Researcher: A lone tyrosine is the only aromatic residue in this site on a GntR family transcriptional regulator, whose sequence is: MHTQAVLQRVRLENTGVPIYVQLREQILRLLGAGVLRPGDQMPTMREVAVALKVDLNTVRHAYDELERLGAITLVRGRGSFVADPPAALNGREATAQTDALAKQVIATALAMGVDPKNLADRITALAGKETKP

The starting minibinder is: SDDEELLQAIIILIETVIPMIASGKLSDKEMFRLFWSINRLAREAKPNLSPESRKRVEALQQKMFEAFLAQLRKNQ

Here is the predicted structure of the unmutated complex.
Amino acid sequence: MHTQAVLQRVRLENTGVPIYVQLREQILRLLGAGVLRPGDQMPTMREVAVALKVDLNTVRHAYDELERLGAITLVRGRGSFVADPPAALNGREATAQTDALAKQVIATALAMGVDPKNLADRITALAGKETKP
Amino acid sequence: SDDEELLQAIIILIETVIPMIASGKLSDKEMFRLFWSINRLAREAKPNLSPESRKRVEALQQKMFEAFLAQLRKNQ
């Protein structure tokens, strides 16, 4: 991700919400929208601080929170990067967690009048596309 | 045009995840994983949806995002 693309899309407001919270939330929004993609280089903390006229420690706080969430990683000597997508769980633990989620999804589908078997086919198709950028 | 089954699948997934996030039982990392993964699936589905159906999906994505942010703020 180029610095200008991130910084052009961040809006900080005087709303009583701490600046580091606003910055973190707006970066998370860009991640959810697909503007920030795995492997994209984040703007440096200094670039953000200068461009948005925000204290460096405030930017660091937001970046630390993003790293704690697993949204970005620091690569020493290279900067901060958008993290890779989470790996799937494997084994018996994954099976139990999957069954619990499936029951909730089935209950929601039935409440909405949707055939759970048709739903499973569509979920499988969507999950297969997950391996492409 | 709409793929009705695809639209229903995305709606059901988001509708399932929202109360999971809002429950407060998930860690911050678990909530972020759901947020990221569901948004990616929604993004891949949208090219096959009508503009009206895309608006429905985007409204649900926004609701999920707001639930996620609310939980993150509670943990501060």
């Amino acid at each position: 991700m180029h610095t200008q693309a991130v910084l052009q899309r961040v809006r900080l407001e005087n709303t009583g919400v701490p600046i580091y919270v606003q910055l973190r939330e707006q970066i998370l929004r860009l991640l959810g929208a697909g503007v920030l993609r795995p492997g994209d280089q984040m703007p440096t903390m200094r670039e953000v601080a200068v461009a948005l006229k925000v204290d460096l420690n405030t930017v660091r706080h937001a970046y630390d929170e993003l790293e704690r969430l697993g949204a970005i990683t620091l690569v020493r000597g290279r900067g901060s990067f958008v993290a890779d997508p989470p790996a799937a769980l494997n084994g018996r633990e994954a099976t139990a967690q999957t069954d619990a989620l499936a029951k909730q999804v089935i209950a929601t589908a039935l409440a909405m009048g949707v055939d759970p078997k048709n739903l499973a086919d569509r979920i499988t198709a969507l999950a297969g596309k997950e391996t492409k950028p | 045009s709409d793929d009705e089954e695809l639209l229903q699948a995305i709606i059901i997934l988001i509708e399932t995840v929202i109360p999971m996030i809002a429950s407060g039982k998930l860690s911050d990392k678990e909530m972020f994983r759901l947020f990221w993964s569901i948004n990616r699936l929604a993004r891949e589905a949208k090219p096959n949806l009508s503009p009206e159906s895309r608006k429905r999906v985007e409204a649900l994505q926004q609701k999920m995002f707001e639930a996620f942010l609310a939980q993150l703020r509670k943990n501060q």

Modeller: Its first helix lies along the target's L101 to L126, its second crosses L31 and G32, and its third runs past L28 toward that tyrosine, Y20. All structures and binding effects here are computed, not measured, and may be mistaken.

Researcher: Mutations are the binder's, and their contact partners the target's. On helix 2, W36 rests on L31 and P38, while E44 grazes K129 and E130. Does W36Y/E44K undermine what the design does well?

Modeller: No, it is predicted to build on it, and becomes the parent for further mutations. Y36 sits against P38 and P85. K44 packs on L126 and hydrogen-bonds to its backbone, plausibly because lysine suits a carbonyl near a helix end.

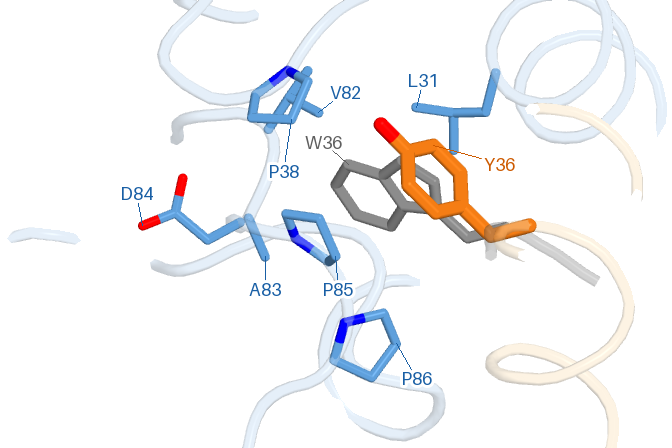
W36Y near target L31, P38 and P85, with old side chains gray, new ones orange and target residues blue. Dashes in these pictures mark polar contacts in a single prediction; the discussion ignores those that don't recur across predictions.

Researcher: D2 makes no lasting contact, helix 1's I12 nestles among T108, A109, M112, V114 and L119, and E30 hydrogen-bonds to Q97. What is the net effect of D2E/I12V/E30Q?

Modeller: None predicted, so the parent stays. Q30 loses its bond, but V12 keeps all five partners, suggesting a smaller branched hydrocarbon suffices.

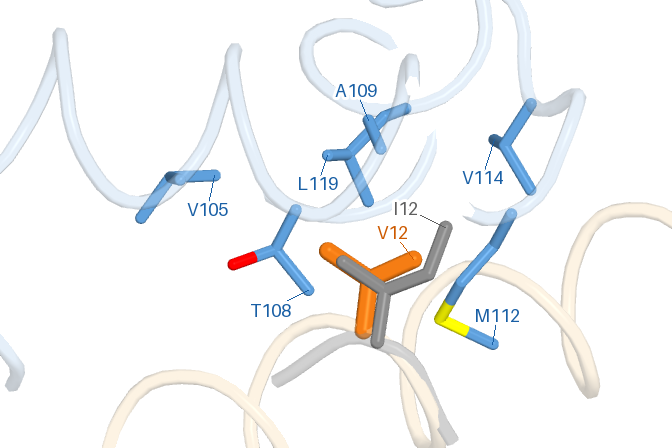
I12V among target T108, A109, M112, V114 and L119.

Researcher: On helix 2, K29 touches R68 and L69, F32 sits among L28, L31, A71 and P86, and R43 bonds to G32's backbone. What's K29R/F32Y/R43S likely to do to binding?

Modeller: Likely nothing. Y32 keeps most of the ring's contacts and R29 bonds to R68's backbone. S43 lets go, but binder N39 now bonds to G32, perhaps compensating.

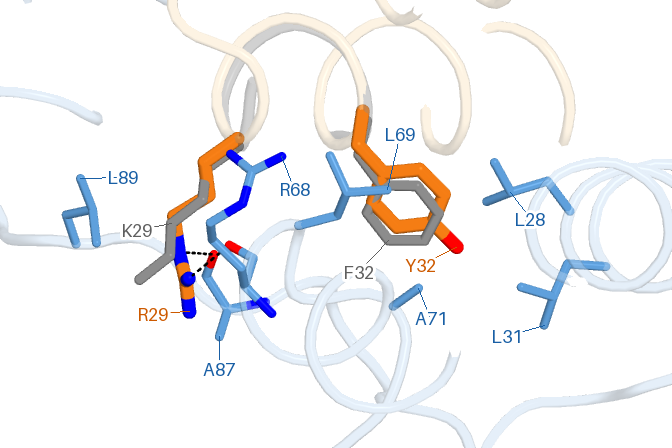
F32Y and K29R near target L28, L31, R68 and L69.

Researcher: I12 has its five partners, and helix 3's Q62 brushes R29. Is binding worse or better with I12V/Q62E?

Modeller: Neither, by prediction. Valine again fits, and E62 pairs with R29 for no evident gain, perhaps because water competes for surface charges.

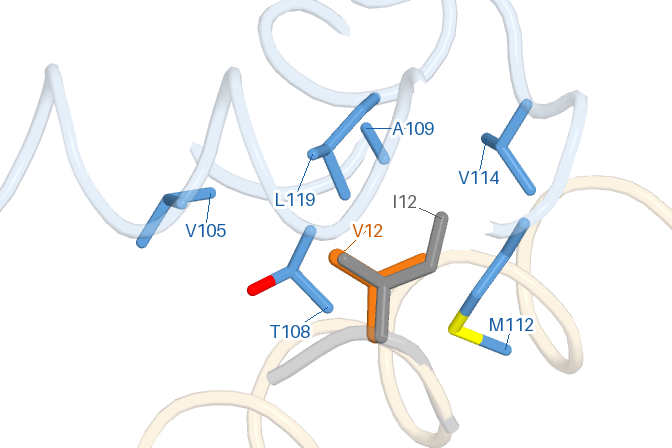
I12V beside target T108, M112 and L119.

Researcher: K29 contacts R68 and L69; on helix 3, F65 covers L28 and R29, and the binder's L69 meets E25. Is binding preserved in K29A/F65L/L69F?

Modeller: Essentially, the prediction says. A29 hardly reaches the target. L65 gives up L28 while F69 picks it up, which may even things out.

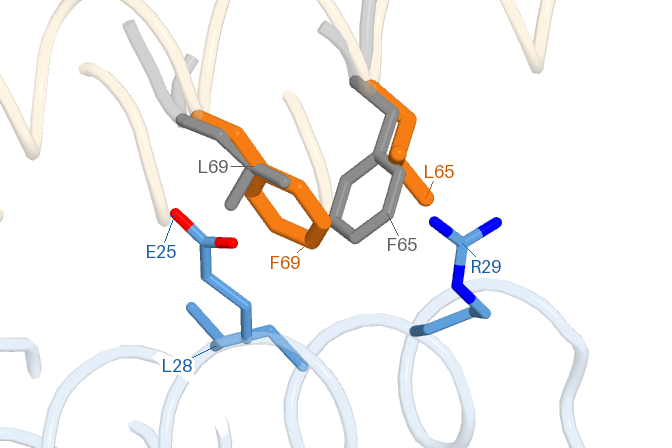
L69F and F65L facing target E25, L28 and R29.

Researcher: R33 leans on P86, Q62 skims R29, and R73 forms a salt bridge with E25. Assess whether R33S/Q62E/R73K damages binding.

Modeller: It doesn't; predicted binding is stable. Lysine keeps the E25 bridge and E62 adds one to R29. S33 largely leaves P86, apparently an affordable loss.

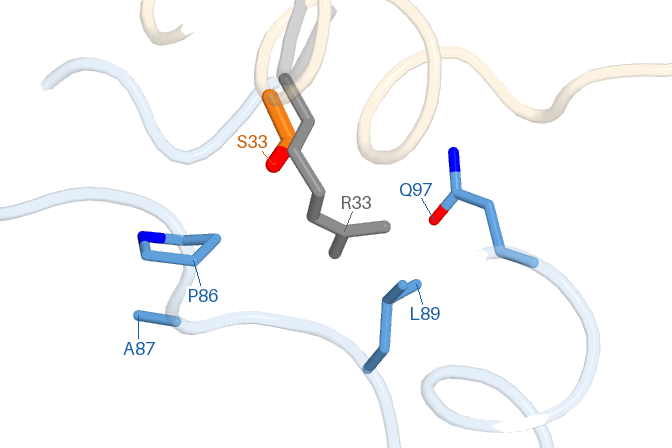
R33S near target P86, L89 and Q97.

Researcher: On helix 1, L13 contacts V105 and I123, and E15 just reaches M112; F65 covers L28 and R29. Does L13I/E15L/F65D undermine the parent?

Modeller: No, it is expected to keep pace. I13 loosens and D65 disengages, but L15 settles on M112 and the binder's L69 takes over L28 and R29, possibly offsetting that.

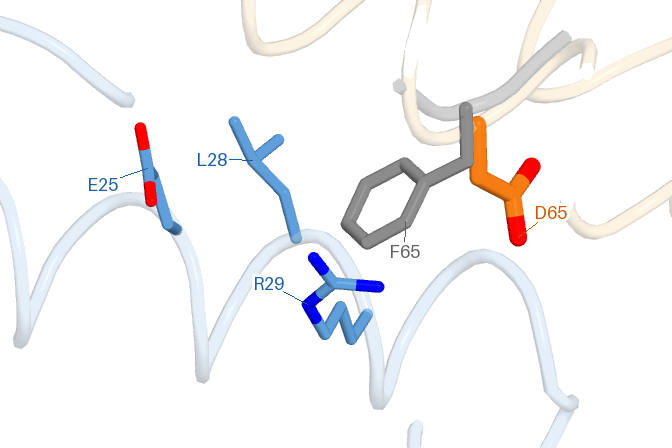
F65D opposite target E25, L28 and R29.

Researcher: I11 grazes M112, helix 2's D28 forms a salt bridge with R68, and helix 3's L72 lies on R24 and L69. What is the net effect of I11W/D28A/L72F?

Modeller: A predicted loss in binding. W11 reaches M112 and F72 keeps both partners, but the R68 bridge goes, as does binder Q76's hydrogen bond to Y20. Either loss could contribute.

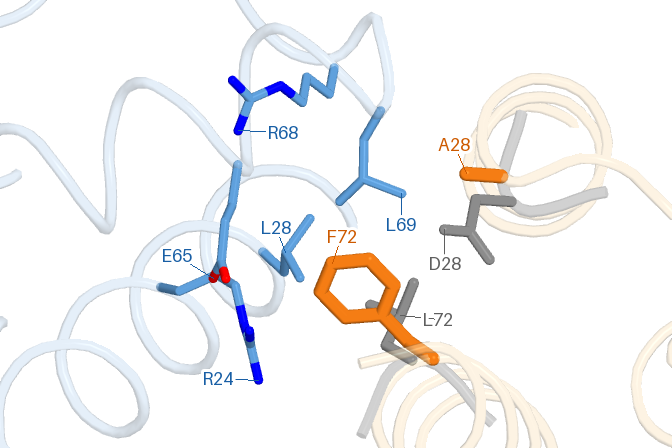
L72F and D28A near target R24, R68 and L69.

Researcher: Along helix 2, D28 pairs with R68, L34 has no regular partner, and F35 lies on L28 and G32. What's D28N/L34Y/F35W likely to do?

Modeller: Likely enhance binding, making this the parent. Y34 packs on L101 and Q97 and bonds to Q97's backbone. W35 extends to L31, with glycine at target position 32 presumably leaving room for the broad ring. N28 gives up the R68 bridge, so that seems dispensable.

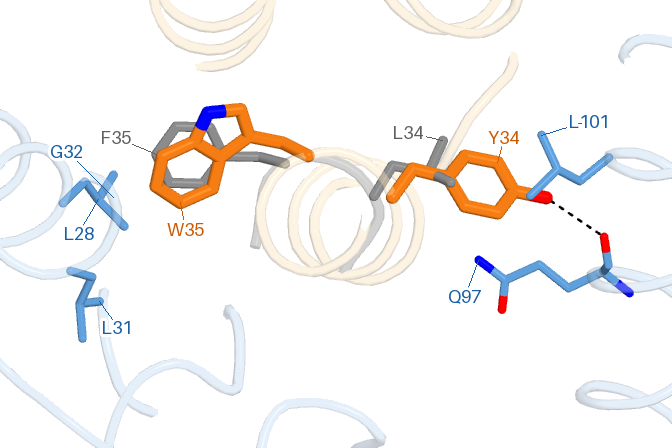
F35W and L34Y against target L28, L31, G32, Q97 and L101.

Researcher: E5 rests on R122, R33 touches L89 and bonds to Q97, and L72 spans R24 and L69. Is binding worse or better with E5D/R33T/L72E?

Modeller: Worse, as modelled. D5 stays on R122, but T33 loses both partners. E72 gains a salt bridge to R24 and abandons the target's L69; charge may be a poor substitute for that hydrophobic contact.

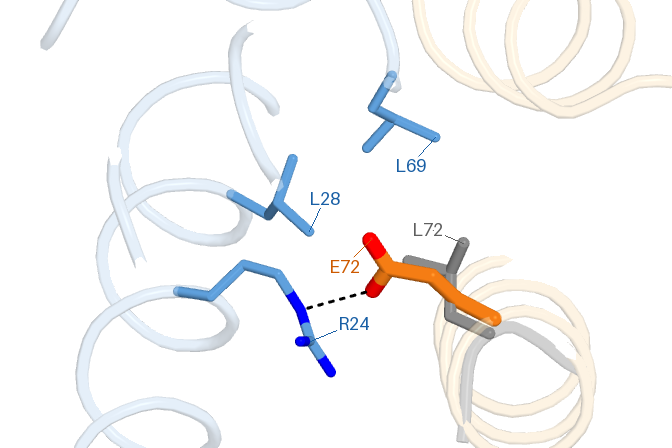
L72E near target R24, L28 and L69.

Researcher: E5 lies against R122, A9 is just within reach of L119 and R122, and F65 covers L28 and R29. Is binding preserved in E5Q/A9L/F65R?

Modeller: No, it's predicted to drop. Q5 bonds to R122 and L9 reaches I123, though binder L13 loses that contact. R65 puts positive charge beside R29. Since leucine and aspartate were tolerated there, repulsion is a plausible contributor.

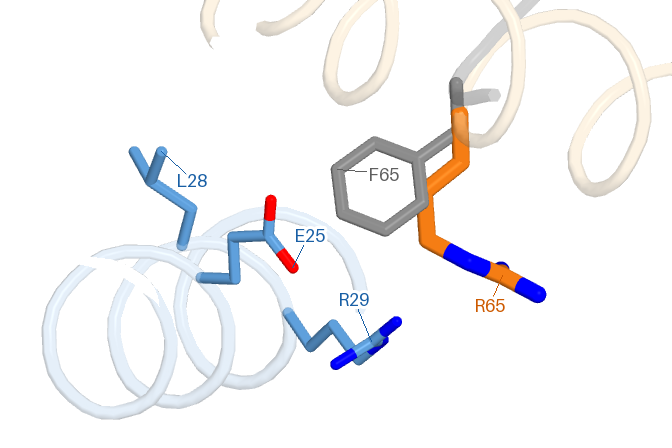
F65R beside target E25, L28 and R29.

Researcher: I12 fills its pocket, R43 bonds to G32's backbone, and L72 spans R24 and L69. Assess whether I12Q/R43S/L72I damages binding.

Modeller: It does; predicted binding suffers. Q12 retains only T108, S43 detaches and I72 loses R24. R43S was tolerated earlier, so I suspect the polar amide in a largely nonpolar pocket.

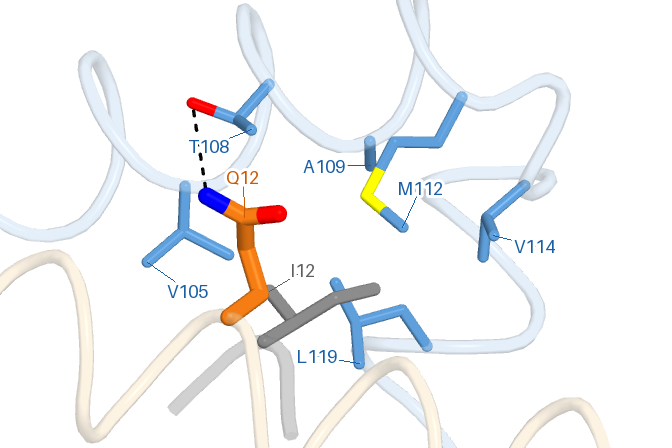
I12Q by target T108, M112, V114 and L119.

Researcher: I12 occupies that pocket, and the binder's L69 meets E25. Does I12S/L69Y undermine the parent?

Modeller: Yes, severely, in the prediction. Y69 adds V21 and a hydrogen bond to E25, but S12 only skims T108 and M112, and binder L13 and M20 lose contacts too. Emptying the pocket probably loosens helix 1, though the tyrosine may share responsibility.

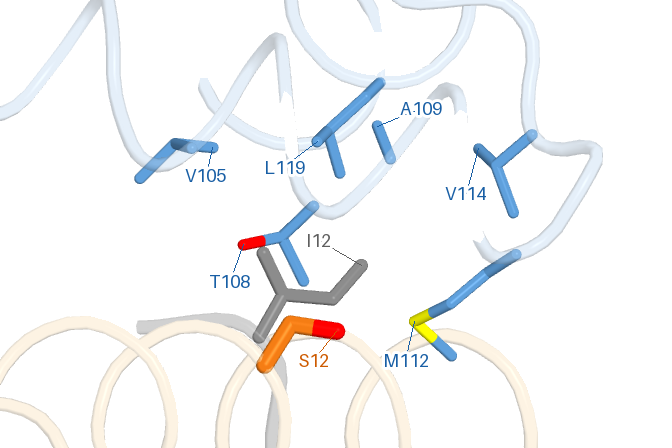
I12S among target T108, A109, M112, V114 and L119.

Researcher: D2 brushes R122; on helix 2, S37 has no stable partner and N48 grazes K129. What is the net effect of D2E/S37F/N48D?

Modeller: A predicted gain, so this becomes the parent. F37 packs on P86, and aromatic rings often favor proline. D48 forms a salt bridge with K129, while E2 sits free. Binder K29 also reaches A87 and A88, so a closer hold on that loop may help.

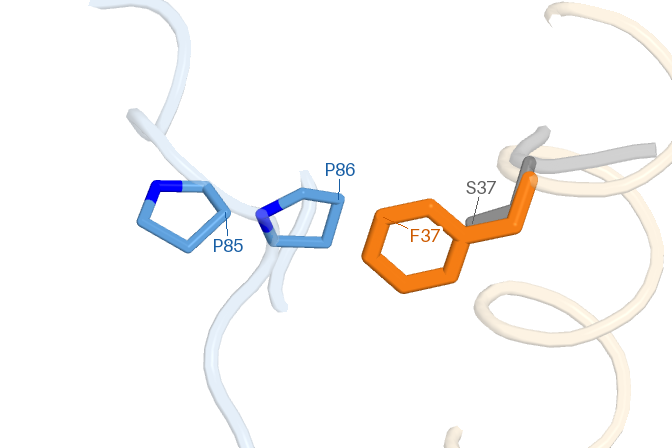
S37F beside target P85 and P86.

Researcher: Y34 engages Q97 and L101, K44 bonds to the backbone of A127 and K129, and D48 pairs with K129. What's Y34L/K44E/D48N likely to do?

Modeller: Likely diminish binding. L34 keeps only L101, N48 loses the bridge, and E44 trades the backbone bonds for a like charge near E130. All three are reversions, and their shares can't be separated.

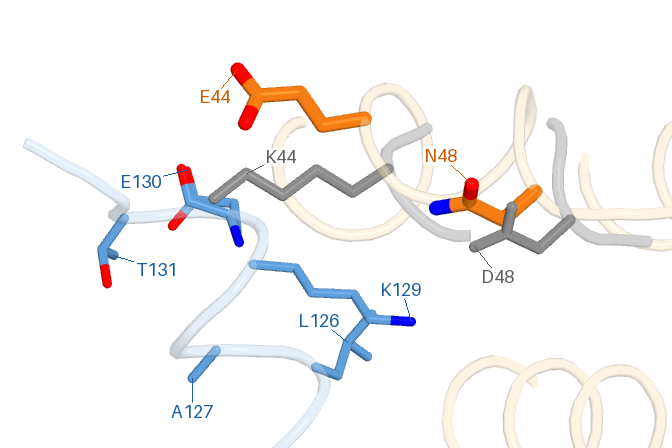
K44E and D48N near target A127, K129 and E130.

Researcher: I12 is in its pocket, helix 1's T16 touches Q104 and V105 and hydrogen-bonds to T108, and F68 rests on L28. Is binding worse or better with I12V/T16S/F68L?

Modeller: Neither; it's predicted to be unchanged. V12 and S16 keep their partners, hydrogen bond included. L68 falls away from L28, suggesting that contact is secondary.

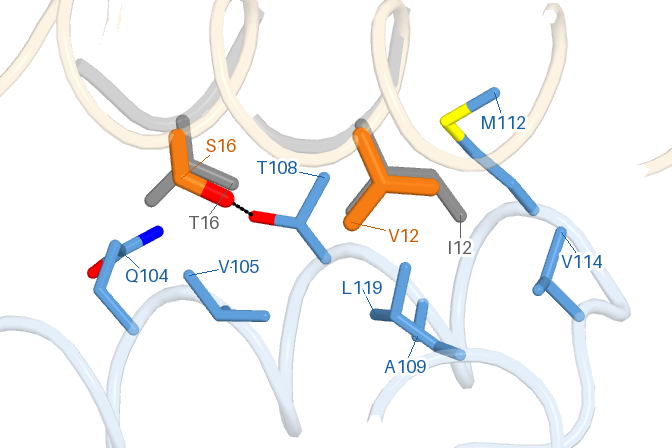
I12V and T16S along target Q104, V105, T108 and M112.

Researcher: T16 has that bond to T108, while R40 scarcely reaches T131. Is binding preserved in T16V/R40D?

Modeller: No, the modelled binding is reduced, even though D40 pairs with R37. V16 still packs but cannot hydrogen-bond. Given serine's showing, the hydroxyl probably matters, although R40D isn't excluded.

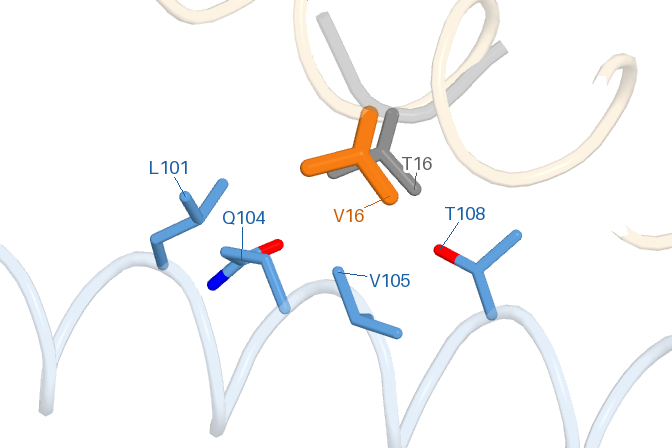
T16V against target Q104, V105 and T108.

Researcher: E30 packs on Q97 and bonds to it through its own backbone, and the binder's L69 meets E25. Assess whether E30I/L69Y damages binding.

Modeller: It does, computationally. Y69 gains contacts and hydrogen bonds with V21 and R24, but I30 nearly leaves Q97, and binder K29 loses A87 and A88. Those losses may outweigh the gains, or the tyrosine itself may fit poorly.

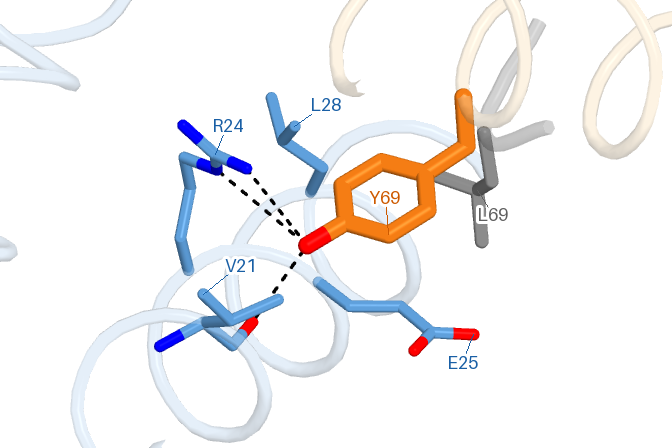
L69Y near target V21, R24, E25 and L28.

Researcher: L6 lies on L126, as does K44, which also makes those backbone bonds. Does L6Q/K44M undermine the parent?

Modeller: No, it's predicted to keep pace, and the parent stays. Q6 retains L126. M44 loses the bonds, while binder E5 gains a salt bridge to R122. Either that compensates, or avoiding negative charge at 44 matters more than lysine's bonds.

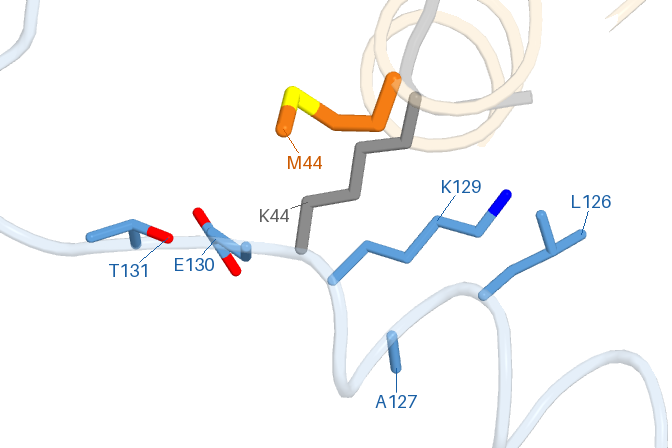
K44M near target L126, K129 and E130.

Researcher: Which design comes out best?

Modeller: The one combining W36Y/E44K, D28N/L34Y/F35W and D2E/S37F/N48D, predicted to bind far better than the start: SEDEELLQAIIILIETVIPMIASGKLSNKEMFRYWYFINRLARKAKPDLSPESRKRVEALQQKMFEAFLAQLRKNQ

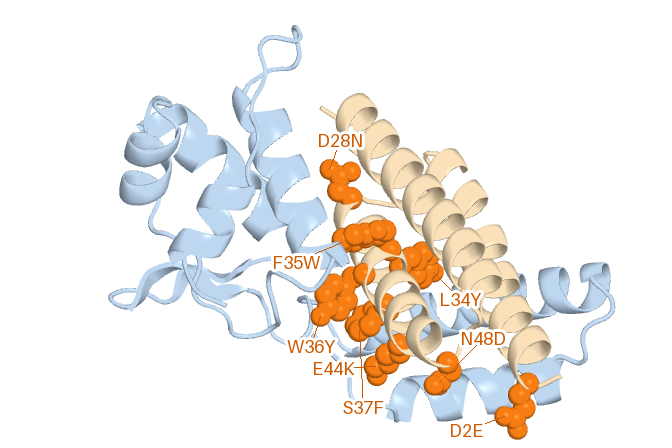
The final complex, target pale blue and binder pale orange, with side chains differing from the start as orange spheres.

Researcher: What does this target want from a binder?

Modeller: Mutations came in groups, so individual roles are inferred. On helix 1, the predictions favor isoleucine or valine at 12, in the pocket by target M112, and threonine or serine at 16, bonding to target T108. On helix 2 they favor aromatics at 32 and 34 through 37, covering target L28, L31, G32, P86 and L101, with lysine or methionine at 44 and aspartate at 48 near target K129. On helix 3 they favor leucine at 72 and accept either arginine or lysine at 73, opposite target E25.

They disfavor polar residues at 12, losing the hydroxyl at 16, and like charges: arginine at 65 or glutamate at 44. Both mutants with tyrosine at binder position 69 also fare worse, so extra contacts alone don't assure better predicted binding.